# Minibinder variants against the Stage 0 sporulation protein A homolog

The target is the bacterial Stage 0 sporulation protein A homolog.

Target sequence: MYSILVCDDEKDIVSALKIYLMADGYQVFEAYNGKEALEVLKEQDIHLVLMDIMMPEMDGIAAMVKIRETSNVPVILLTAKSEDTDKVLGLTVGADDYITKPFNPIEVQARVKSQLRRYMQLGGGAIRKDVLSIGGIELDDRSKEVSLDGEKISLTRTEYDILKLLMEHPGEVFSPNQIYEQVWQDNPYGTENTVAVHIRHLREKVEYNPAEPRYLKVVWGRGYKMEGQV

Starting binder sequence: SPERYKGMTPAEIERDYLERIFWAAFRELIKVQKEVDAGMLSKAIRRLRRIIEGLIPYADKRDWLMGLYIFQLQFLERLEEEQRRQQ

This is the structural model for those sequences.
Amino acid sequence: MYSILVCDDEKDIVSALKIYLMADGYQVFEAYNGKEALEVLKEQDIHLVLMDIMMPEMDGIAAMVKIRETSNVPVILLTAKSEDTDKVLGLTVGADDYITKPFNPIEVQARVKSQLRRYMQLGGGAIRKDVLSIGGIELDDRSKEVSLDGEKISLTRTEYDILKLLMEHPGEVFSPNQIYEQVWQDNPYGTENTVAVHIRHLREKVEYNPAEPRYLKVVWGRGYKMEGQV
Amino acid sequence: SPERYKGMTPAEIERDYLERIFWAAFRELIKVQKEVDAGMLSKAIRRLRRIIEGLIPYADKRDWLMGLYIFQLQFLERLEEEQRRQQ
């Protein structure tokens, strides 16, 4: 049984989201601000968080920053705003996905299931290597650790999964939709910006000069690849 | 209120109106669930049918209205099956 935390300052929204999620057999915990969400995460074994951005006192962005200090739990942000500002900021601080209000209950159920499947999956049998190495990047899939030129680097779960996918297929071009589908394991419709933000964050962590990448190359009009010859 | 729509385009007014319909139907599900939890299954079914009927004229206007409509139909089917099992 999976446990979902729903965090929104509007009690009616929390109550109704519980109805949607309990219909799929999840156990649902409630929080009404970022501080309460952090307390629930400390006390309970939560497998996914649905969290509103716009909350009084501690908003969803501030809560997201604090969650990522200690946890890689999947977080889907709930936003009422246009995509450009709040979605970029939320993904920048380490959220895994977002849903725009008014939210489609079928979409909520699908995205929650997708994130839980991805989060709970162990490394696949199709790739048997425990360590991937390209240039100065080393990825140890057993420990989930990544190093650059011998120094450990901290990646979010999504950044790790994108890096692993591309390192498993050096020189192969993946479209944004292919990356989203394989990493999020969900319908990639309208998700190109989500992938681009995570690629940008990866470049900031693994590239000496993110503006002139050595590893994570764009193939104009097609997608992204890991350079096999660094 | 008329002040609410001051400075809005026709498209913005329509979206706001449809969002109000969505949130009203969305909140009514809470009442349905409370009636189910209290063992008032026939009352819950009648309320849910009214909510669904009220949503029909709007369901095809946005994907999130259609999604709510579909969820409500699925919820109704489960309540009706439960009612038959109690017979």
């Amino acid at each position: 049984m999976y446990s979902i935390l729903v965090c929104d300052d509007e009690k009616d929204i929390v109550s109704a989201l519980k109805i949607y999620l309990m219909a799929d057999g999840y156990q649902v915990f409630e929080a009404y601000n970022g501080k309460e969400a952090l307390e629930v995460l400390k006390e309970q074994d939560i497998h996914l968080v649905l969290m509103d951005i716009m909350m009084p006192e501690m908003d969803g962005i501030a809560a997201m920053v604090k969650i990522r200090e200690t946890s890689n739990v999947p977080v889907i942000l709930l936003t009422a705003k246009s995509e450009d500002t709040d979605k970029v900021l939320g993904l920048t601080v380490g959220a895994d996905d977002y849903i725009t209000k008014p939210f489609n209950p079928i979409e909520v159920q699908a995205r929650v299931k997708s994130q839980l499947r991805r989060y709970m999956q162990l490394g696949g049998g199709a790739i048997r290597k425990d360590v991937l190495s390209i240039g100065g990047i080393e990825l140890d899939d057993r420990s989930k650790e990544v190093s650059l030129d011998g120094e450990k680097i901290s990646l979010t779960r999504t950044e790790y999964d994108i890096l692993k996918l591309l390192m498993e297929h050096p020189g192969e071009v993946f479209s944004p939709n292919q990356i989203y589908e394989q990493v999020w394991q969900d319908n990639p419709y309208g998700t190109e910006n989500t992938v681009a933000v995570h690629i940008r964050h990866l470049r900031e962590k693994v590239e000496y000069n993110p503006a002139e990448p050595r590893y994570l190359k764009v193939v104009w009009g097609r997608g992204y690849k890991m350079e096999g010859q660094v | 209120s008329p002040e609410r729509y001051k400075g809005m385009t026709p498209a913005e007014i329509e979206r706001d109106y449809l969002e109000r319909i969505f949130w009203a139907a969305f909140r009514e599900l809470i009442k349905v669930q409370k009636e189910v939890d209290a063992g008032m299954l026939s009352k819950a079914i009648r309320r849910l049918r009214r909510i669904i009927e009220g949503l029909i004229p709007y369901a095809d206007k946005r994907d999130w209205l259609m999604g709510l409509y579909i969820f409500q139909l699925q919820f109704l089917e489960r309540l009706e099956e439960e009612q038959r099992r109690q017979q």

Nothing here has been measured; all structures and all effects on binding are computed predictions.

## The binding face of helix 1

If binder replacements L29->W and I30->Q are tested together, the design is predicted to come out far behind the starting one. Originally, L29 rests against target Y20, and I30 against target D12, S15 and A16. The variant cannot be placed on the target with confidence, so its contacts are unknown. A bulky indole may crowd Y20, or glutamine may be too polar to stand in for isoleucine, but the two effects cannot be separated. Neither replacement is kept.

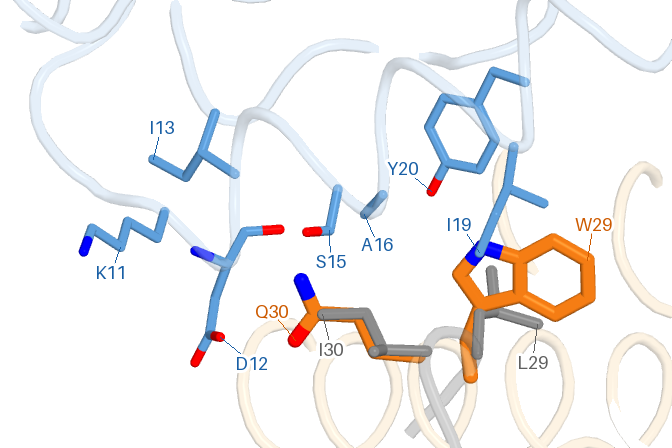
Binder L29->W and I30->Q are overlaid on the earlier pose near target D12, S15, A16 and Y20, with old side chains gray, new ones orange and target residues blue. Throughout, dashed lines are the polar contacts of just the one model drawn; the text counts only contacts that most of the models share.

Calculations indicate that W23->Y is roughly neutral toward complex formation. Binder W23 lies against target I13, K101, P102 and F103. The smaller tyrosine retains I13 and P102, while binder F26 loses touch with target F103. An aromatic ring covering part of this largely nonpolar patch appears to suffice. The starting sequence remains the best design so far.

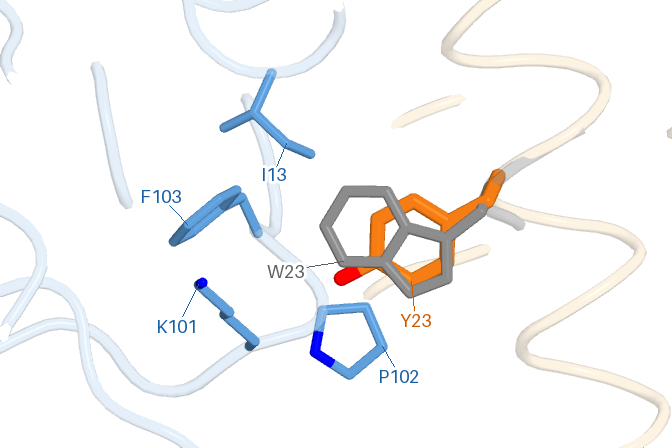
Binder W23->Y is shown with target I13, K101, P102 and F103.

With I30->M applied, predicted binding is reduced. Methionine still meets target D12 and S15 but gives up the contact that isoleucine makes with A16. A flexible, unbranched chain may settle less well over the small alanine on this target helix. The binder keeps I30.

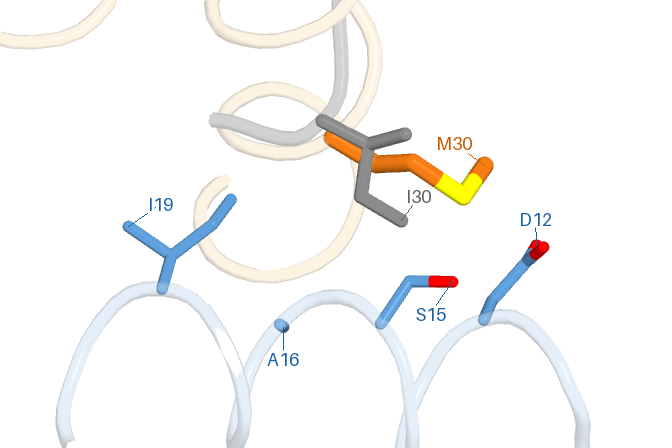
Binder I30->M is shown with target D12, S15, A16 and I19.

The Q33->W mutant is expected to bind less avidly than the best design so far. Binder Q33 touches target I19, and tryptophan extends that contact to M22. Elsewhere, binder R15 comes close to target K81. Repulsion between these positive charges could offset the added nonpolar packing, although the contacts do not establish the cause. Q33 is retained.

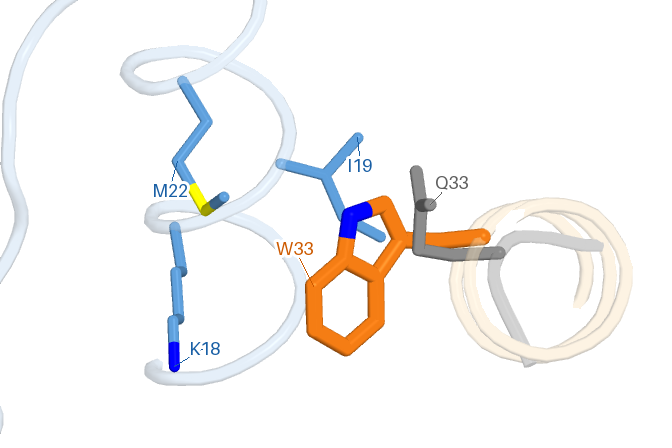
Binder Q33->W is shown with target K18, I19 and M22.

If L29->F is tested, it is predicted to fall behind the best design so far. Phenylalanine preserves the leucine's contact with target Y20 and also reaches I19. The contacts alone do not explain the decline, though a rigid ring may fit this space less comfortably than leucine. The replacement is dropped.

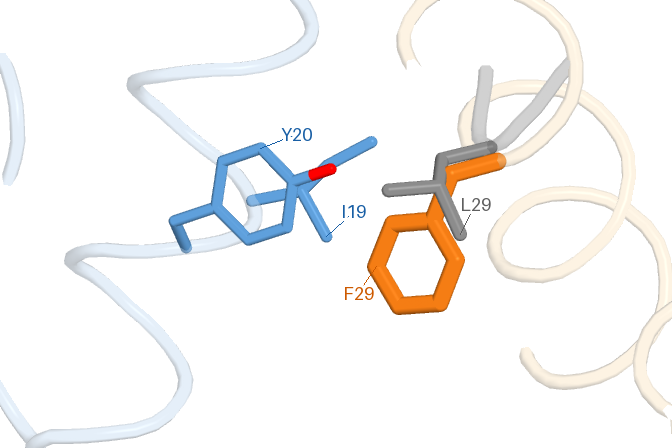
Binder L29->F is shown with target I19 and Y20.

## Helix 3 and the surface it shares with helix 1

Calculations indicate that G67->W with F71->Y strongly disfavors complex formation. On binder helix 3, G67 only grazes target N104, P105 and I106, while F71 sits against target I19, Y20, A23 and P105. No reliable bound arrangement emerges for the variant. Tryptophan may not fit where glycine lets the helix approach the target, and a tyrosine hydroxyl may be poorly accommodated in a mostly nonpolar site. Either could be responsible, and both are discarded.

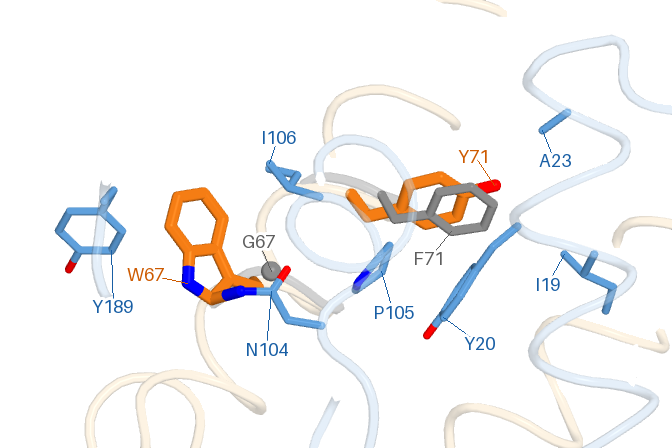
Binder G67->W and F71->Y are shown with target I19, Y20, A23, N104, P105 and I106.

With L29->R applied on helix 1, modelled binding weakens. Arginine lies along target I19 and Y20, and the surrounding contacts shift. Binder F26 gains target L17, binder I30 gains target I19, and binder F71 gains target Q109. However, F71 leaves target I19 and A23, and binder L68 leaves target Y20. The long, charged side chain seems to disturb the nonpolar packing of helix 3, and L29 stays.

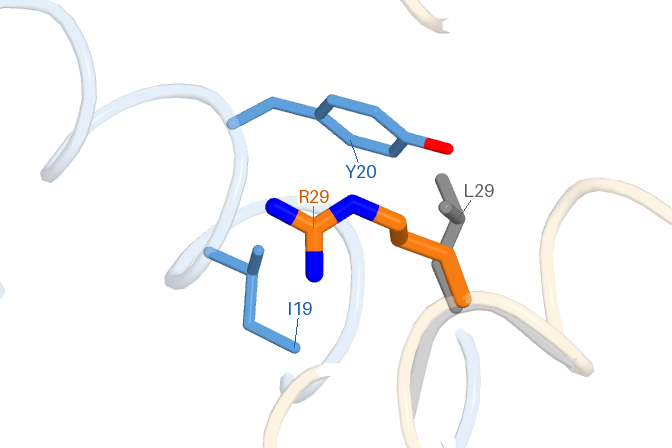
Binder L29->R is shown with target I19 and Y20.

The mutant carrying Q74->G and R78->A is expected to bind less tightly than the best design so far. These helix 3 residues originally just brush target I106 and A23, respectively, and neither replacement holds a lasting contact. Binder F26 gains target L17. Since little direct contact is lost, the cost may come from glycine loosening the helix, but neither change is examined alone. The pair is not carried forward.

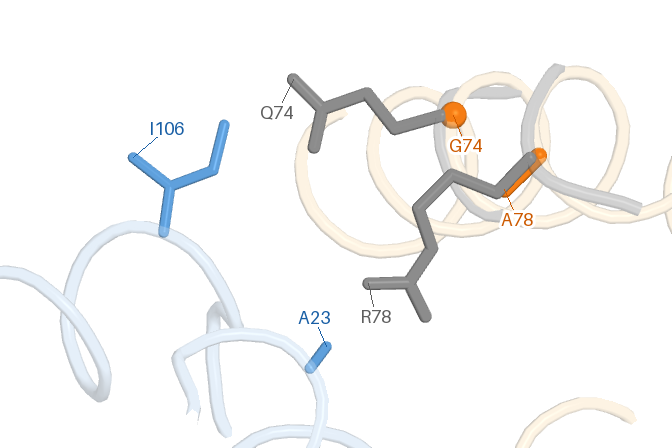
Binder Q74->G and R78->A are shown with target A23 and I106.

If F26->H and F75->E are tested together, the design is predicted to come out ahead of the best design so far. Binder F26 contacts target I13, A16, Y20 and F103. Histidine keeps A16 and Y20 and adds a hydrogen bond to Y20. Binder position 75 remains peripheral, skimming target I19 as phenylalanine and A23 as glutamate.

Nearby, binder W23 trades target P102 and F103 for D12 and A16, binder F71 gains target Q109, and binder R27 stops packing against target D12. A ring that offers the tyrosine a polar partner plausibly helps, as might removing an exposed hydrophobic group at position 75, but this design cannot apportion the gain. Both replacements are carried forward.

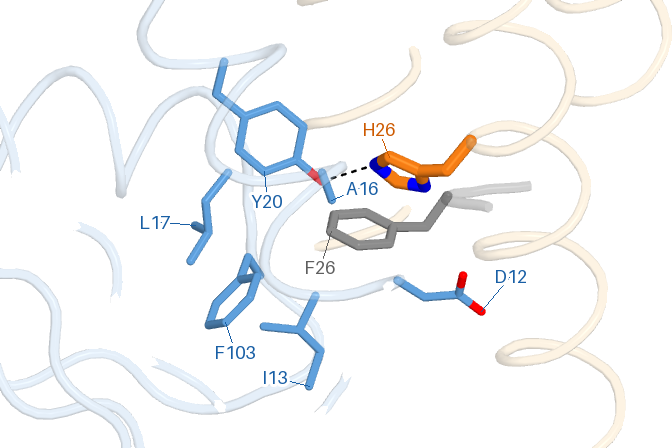
Binder F26->H is shown with target I13, A16, Y20 and F103.

With I30->V and L68->Y applied, predicted binding is greatly reduced. In the best design so far, binder I30 now only grazes target S15 and I19, and binder L68 rests on target P105. The variant has no dependable placement on the target. Valine shortens an already marginal side chain, while tyrosine may be too large for the space beside the proline. Their shares in the loss are unknown, and neither is kept.

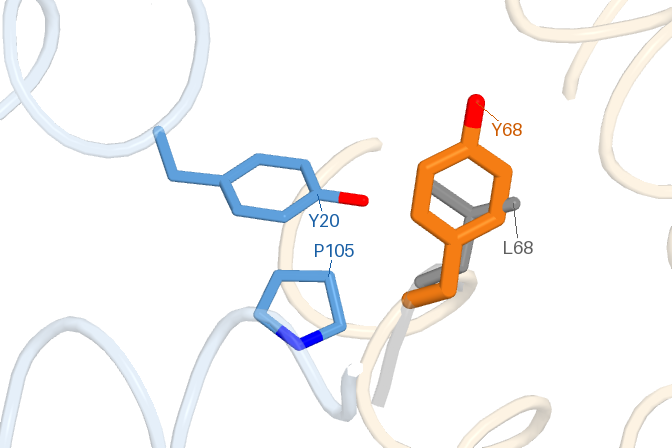
Binder L68->Y is overlaid on the earlier pose beside target Y20 and P105.

The G67->S mutant is expected to bind far less avidly than the best design so far. Where glycine makes only glancing contact, serine presses against target N104 and P105 and forms hydrogen bonds to N104 and the backbone of I106. Binder R27 also gains a salt bridge with target D12. Binder D63, however, loses its backbone hydrogen bond to target N104, while moving away from the like charge of target E107.

Most of these changes look favorable, so the contacts do not readily account for so large a loss. One possibility is that even a small side chain displaces helix 3 from its close seat against the target. G67 is retained.

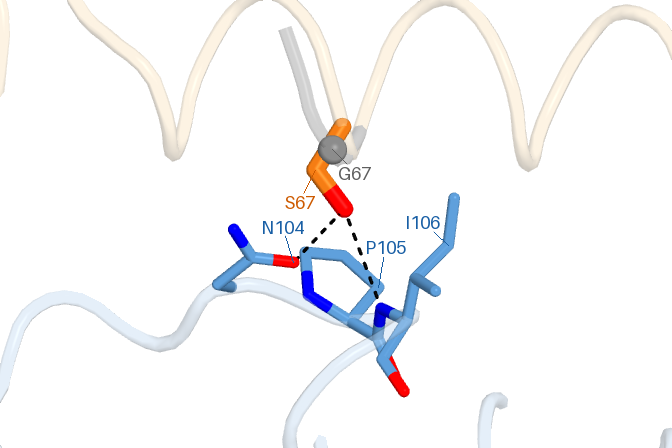
Binder G67->S is shown with target N104, P105 and I106.

If M66->K and E75->F are tested together, the design is predicted to finish about level with the best design so far. Binder position 66 makes no persistent target contact as either residue. Position 75 loses its faint contact with target A23, and binder W23 loses target A16. That phenylalanine can return without evident cost suggests that H26 drives the earlier gain, although K66 could mask an effect. M66 and E75 stay.

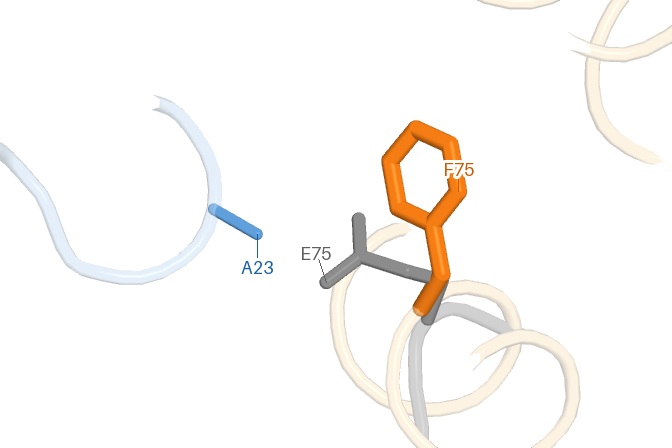
Binder E75->F is shown with target A23.

## Binder position 30 and the contacts around target P102 and I106

Calculations indicate that I30->F favors complex formation. Isoleucine scarcely reaches target S15 and I19 in this background, whereas phenylalanine lies across D12, S15, A16 and I19. Binder L29 also gains contact with target I19. A broad, rigid ring probably covers the shallow surface over serine and alanine better than isoleucine does, or than methionine does in the starting background. This variant becomes the best design so far.

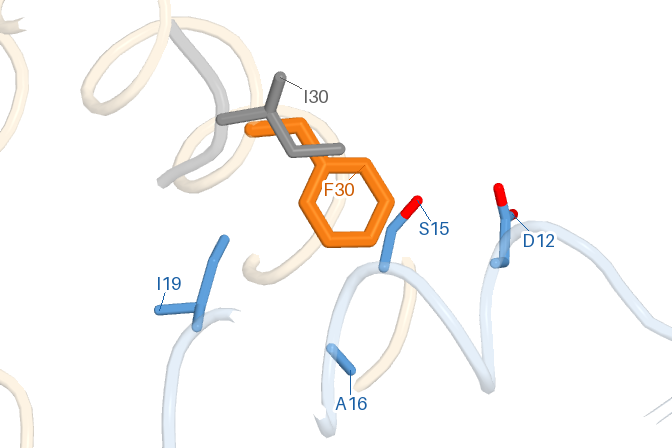
Binder I30->F is shown with target D12, S15, A16 and I19.

With F30->I and I70->L applied, binding is expected to weaken. Binder position 30 returns to marginal contact with target S15 and I19, and binder L29 loses target I19. On helix 3, I70 sits against target I106, which leucine hardly reaches. Undoing the phenylalanine replacement could explain the decline by itself, so the cost of L70 is uncertain. F30 and I70 are retained.

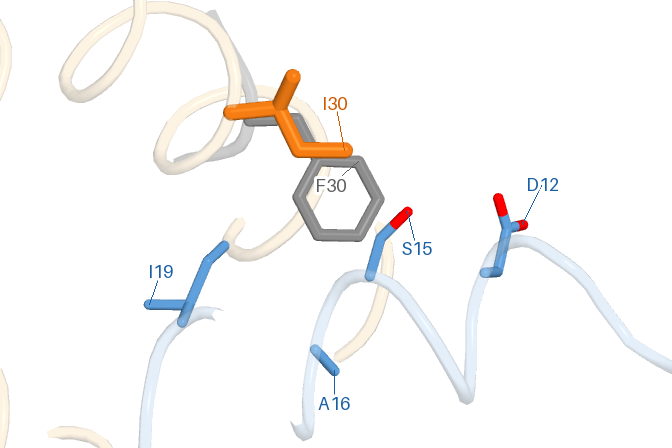
Binder F30->I is shown with target D12, S15, A16 and I19.

The E19->S mutant is predicted to bind about as well as the best design so far. Binder E19, on helix 1, leans on target loop residue P102, and the shorter serine makes no stable contact. Proline offers glutamate no complementary charge, which may be why this contact is dispensable. With no gain from the replacement, E19 stays.

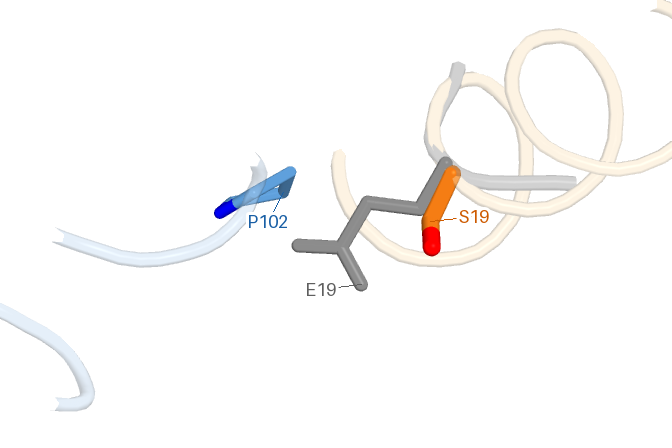
Binder E19->S is shown with target P102.

If F22->L and I70->Y are tested together, the design is predicted to trail the best design so far by a wide margin. Beforehand, binder F22 contacts target P102 and binder I70 contacts target I106; afterward, no trustworthy complex is obtained. Leucine removes an aromatic face of the kind that suits proline, and tyrosine may crowd I106. Neither effect is isolated, and both replacements are dropped.

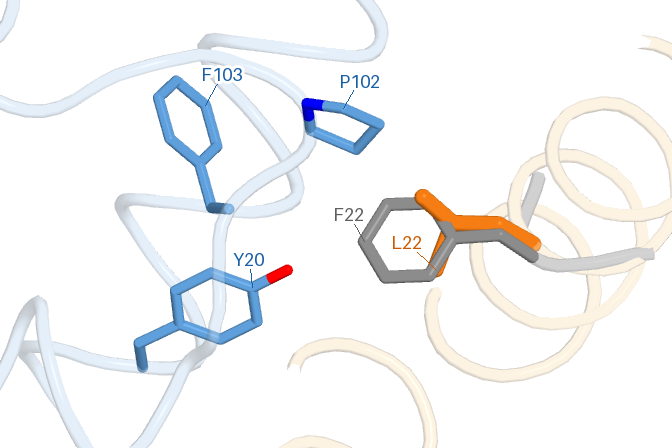
Binder F22->L is overlaid on the earlier pose near target Y20, P102 and F103.

Calculations indicate that F30->I with W64->K strongly disfavors complex formation. Binder F30 covers target D12, S15, A16 and I19, and binder W64 lies against target P102 and N104. The variant cannot be positioned reliably, perhaps because it loses aromatic packing on both the target helix and the loop. The decline exceeds that of the other design containing F30->I, which suggests that a flexible, charged lysine substitutes poorly for W64. Neither replacement is adopted.

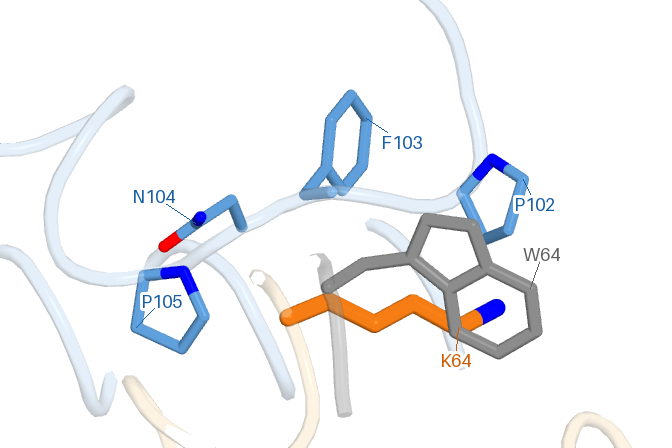
Binder W64->K is shown with target P102, F103, N104 and P105.

## The whole interface

The best design overall carries F26->H, I30->F and F75->E, and its predicted binding is far better than that of the starting design, with a confidently modelled interface.

Final binder sequence: SPERYKGMTPAEIERDYLERIFWAAHRELFKVQKEVDAGMLSKAIRRLRRIIEGLIPYADKRDWLMGLYIFQLQELERLEEEQRRQQ

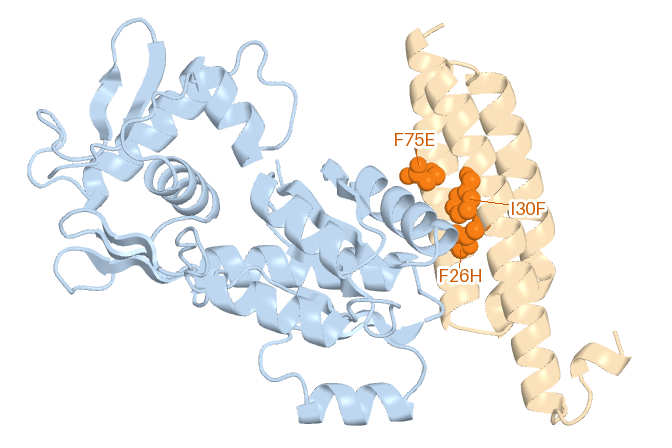
The final complex is shown with the target pale blue, the binder pale orange and the side chains that differ from the start as orange spheres.

The predictions favor a binder that covers both the target helix running from D12 to A23 and the target segment from P102 to I106. On binder helix 1, they favor an aromatic residue at position 23, leucine at 29 and phenylalanine at 30, spread over target S15 and A16. Histidine at 26, hydrogen bonded to target Y20, belongs to the favored combination, though it is never assessed alone. In the final model, binder R27 also forms a salt bridge with target D12, and binder F22 rests on target P102.

On helix 3, the predictions favor glycine at 67, where the binder passes close to target N104. The best design also keeps the backbone hydrogen bond from binder D63 to that asparagine, aromatic residues at 64 and 71, and aliphatic residues at 68 and 70. The evidence for these hydrophobic positions, as for F22, comes only from paired replacements. Binder positions 19, 66 and 75 appear tolerant of the changes tried.

The predictions argue against even a small side chain such as serine at 67, residues larger than leucine at 29, methionine at 30, tryptophan at 33, and trimming Q74 and R78 together. Several of these replacements add contacts yet lower predicted binding, so extra bulk appears useful mainly where it covers loosely contacted surface without unsettling its neighbors.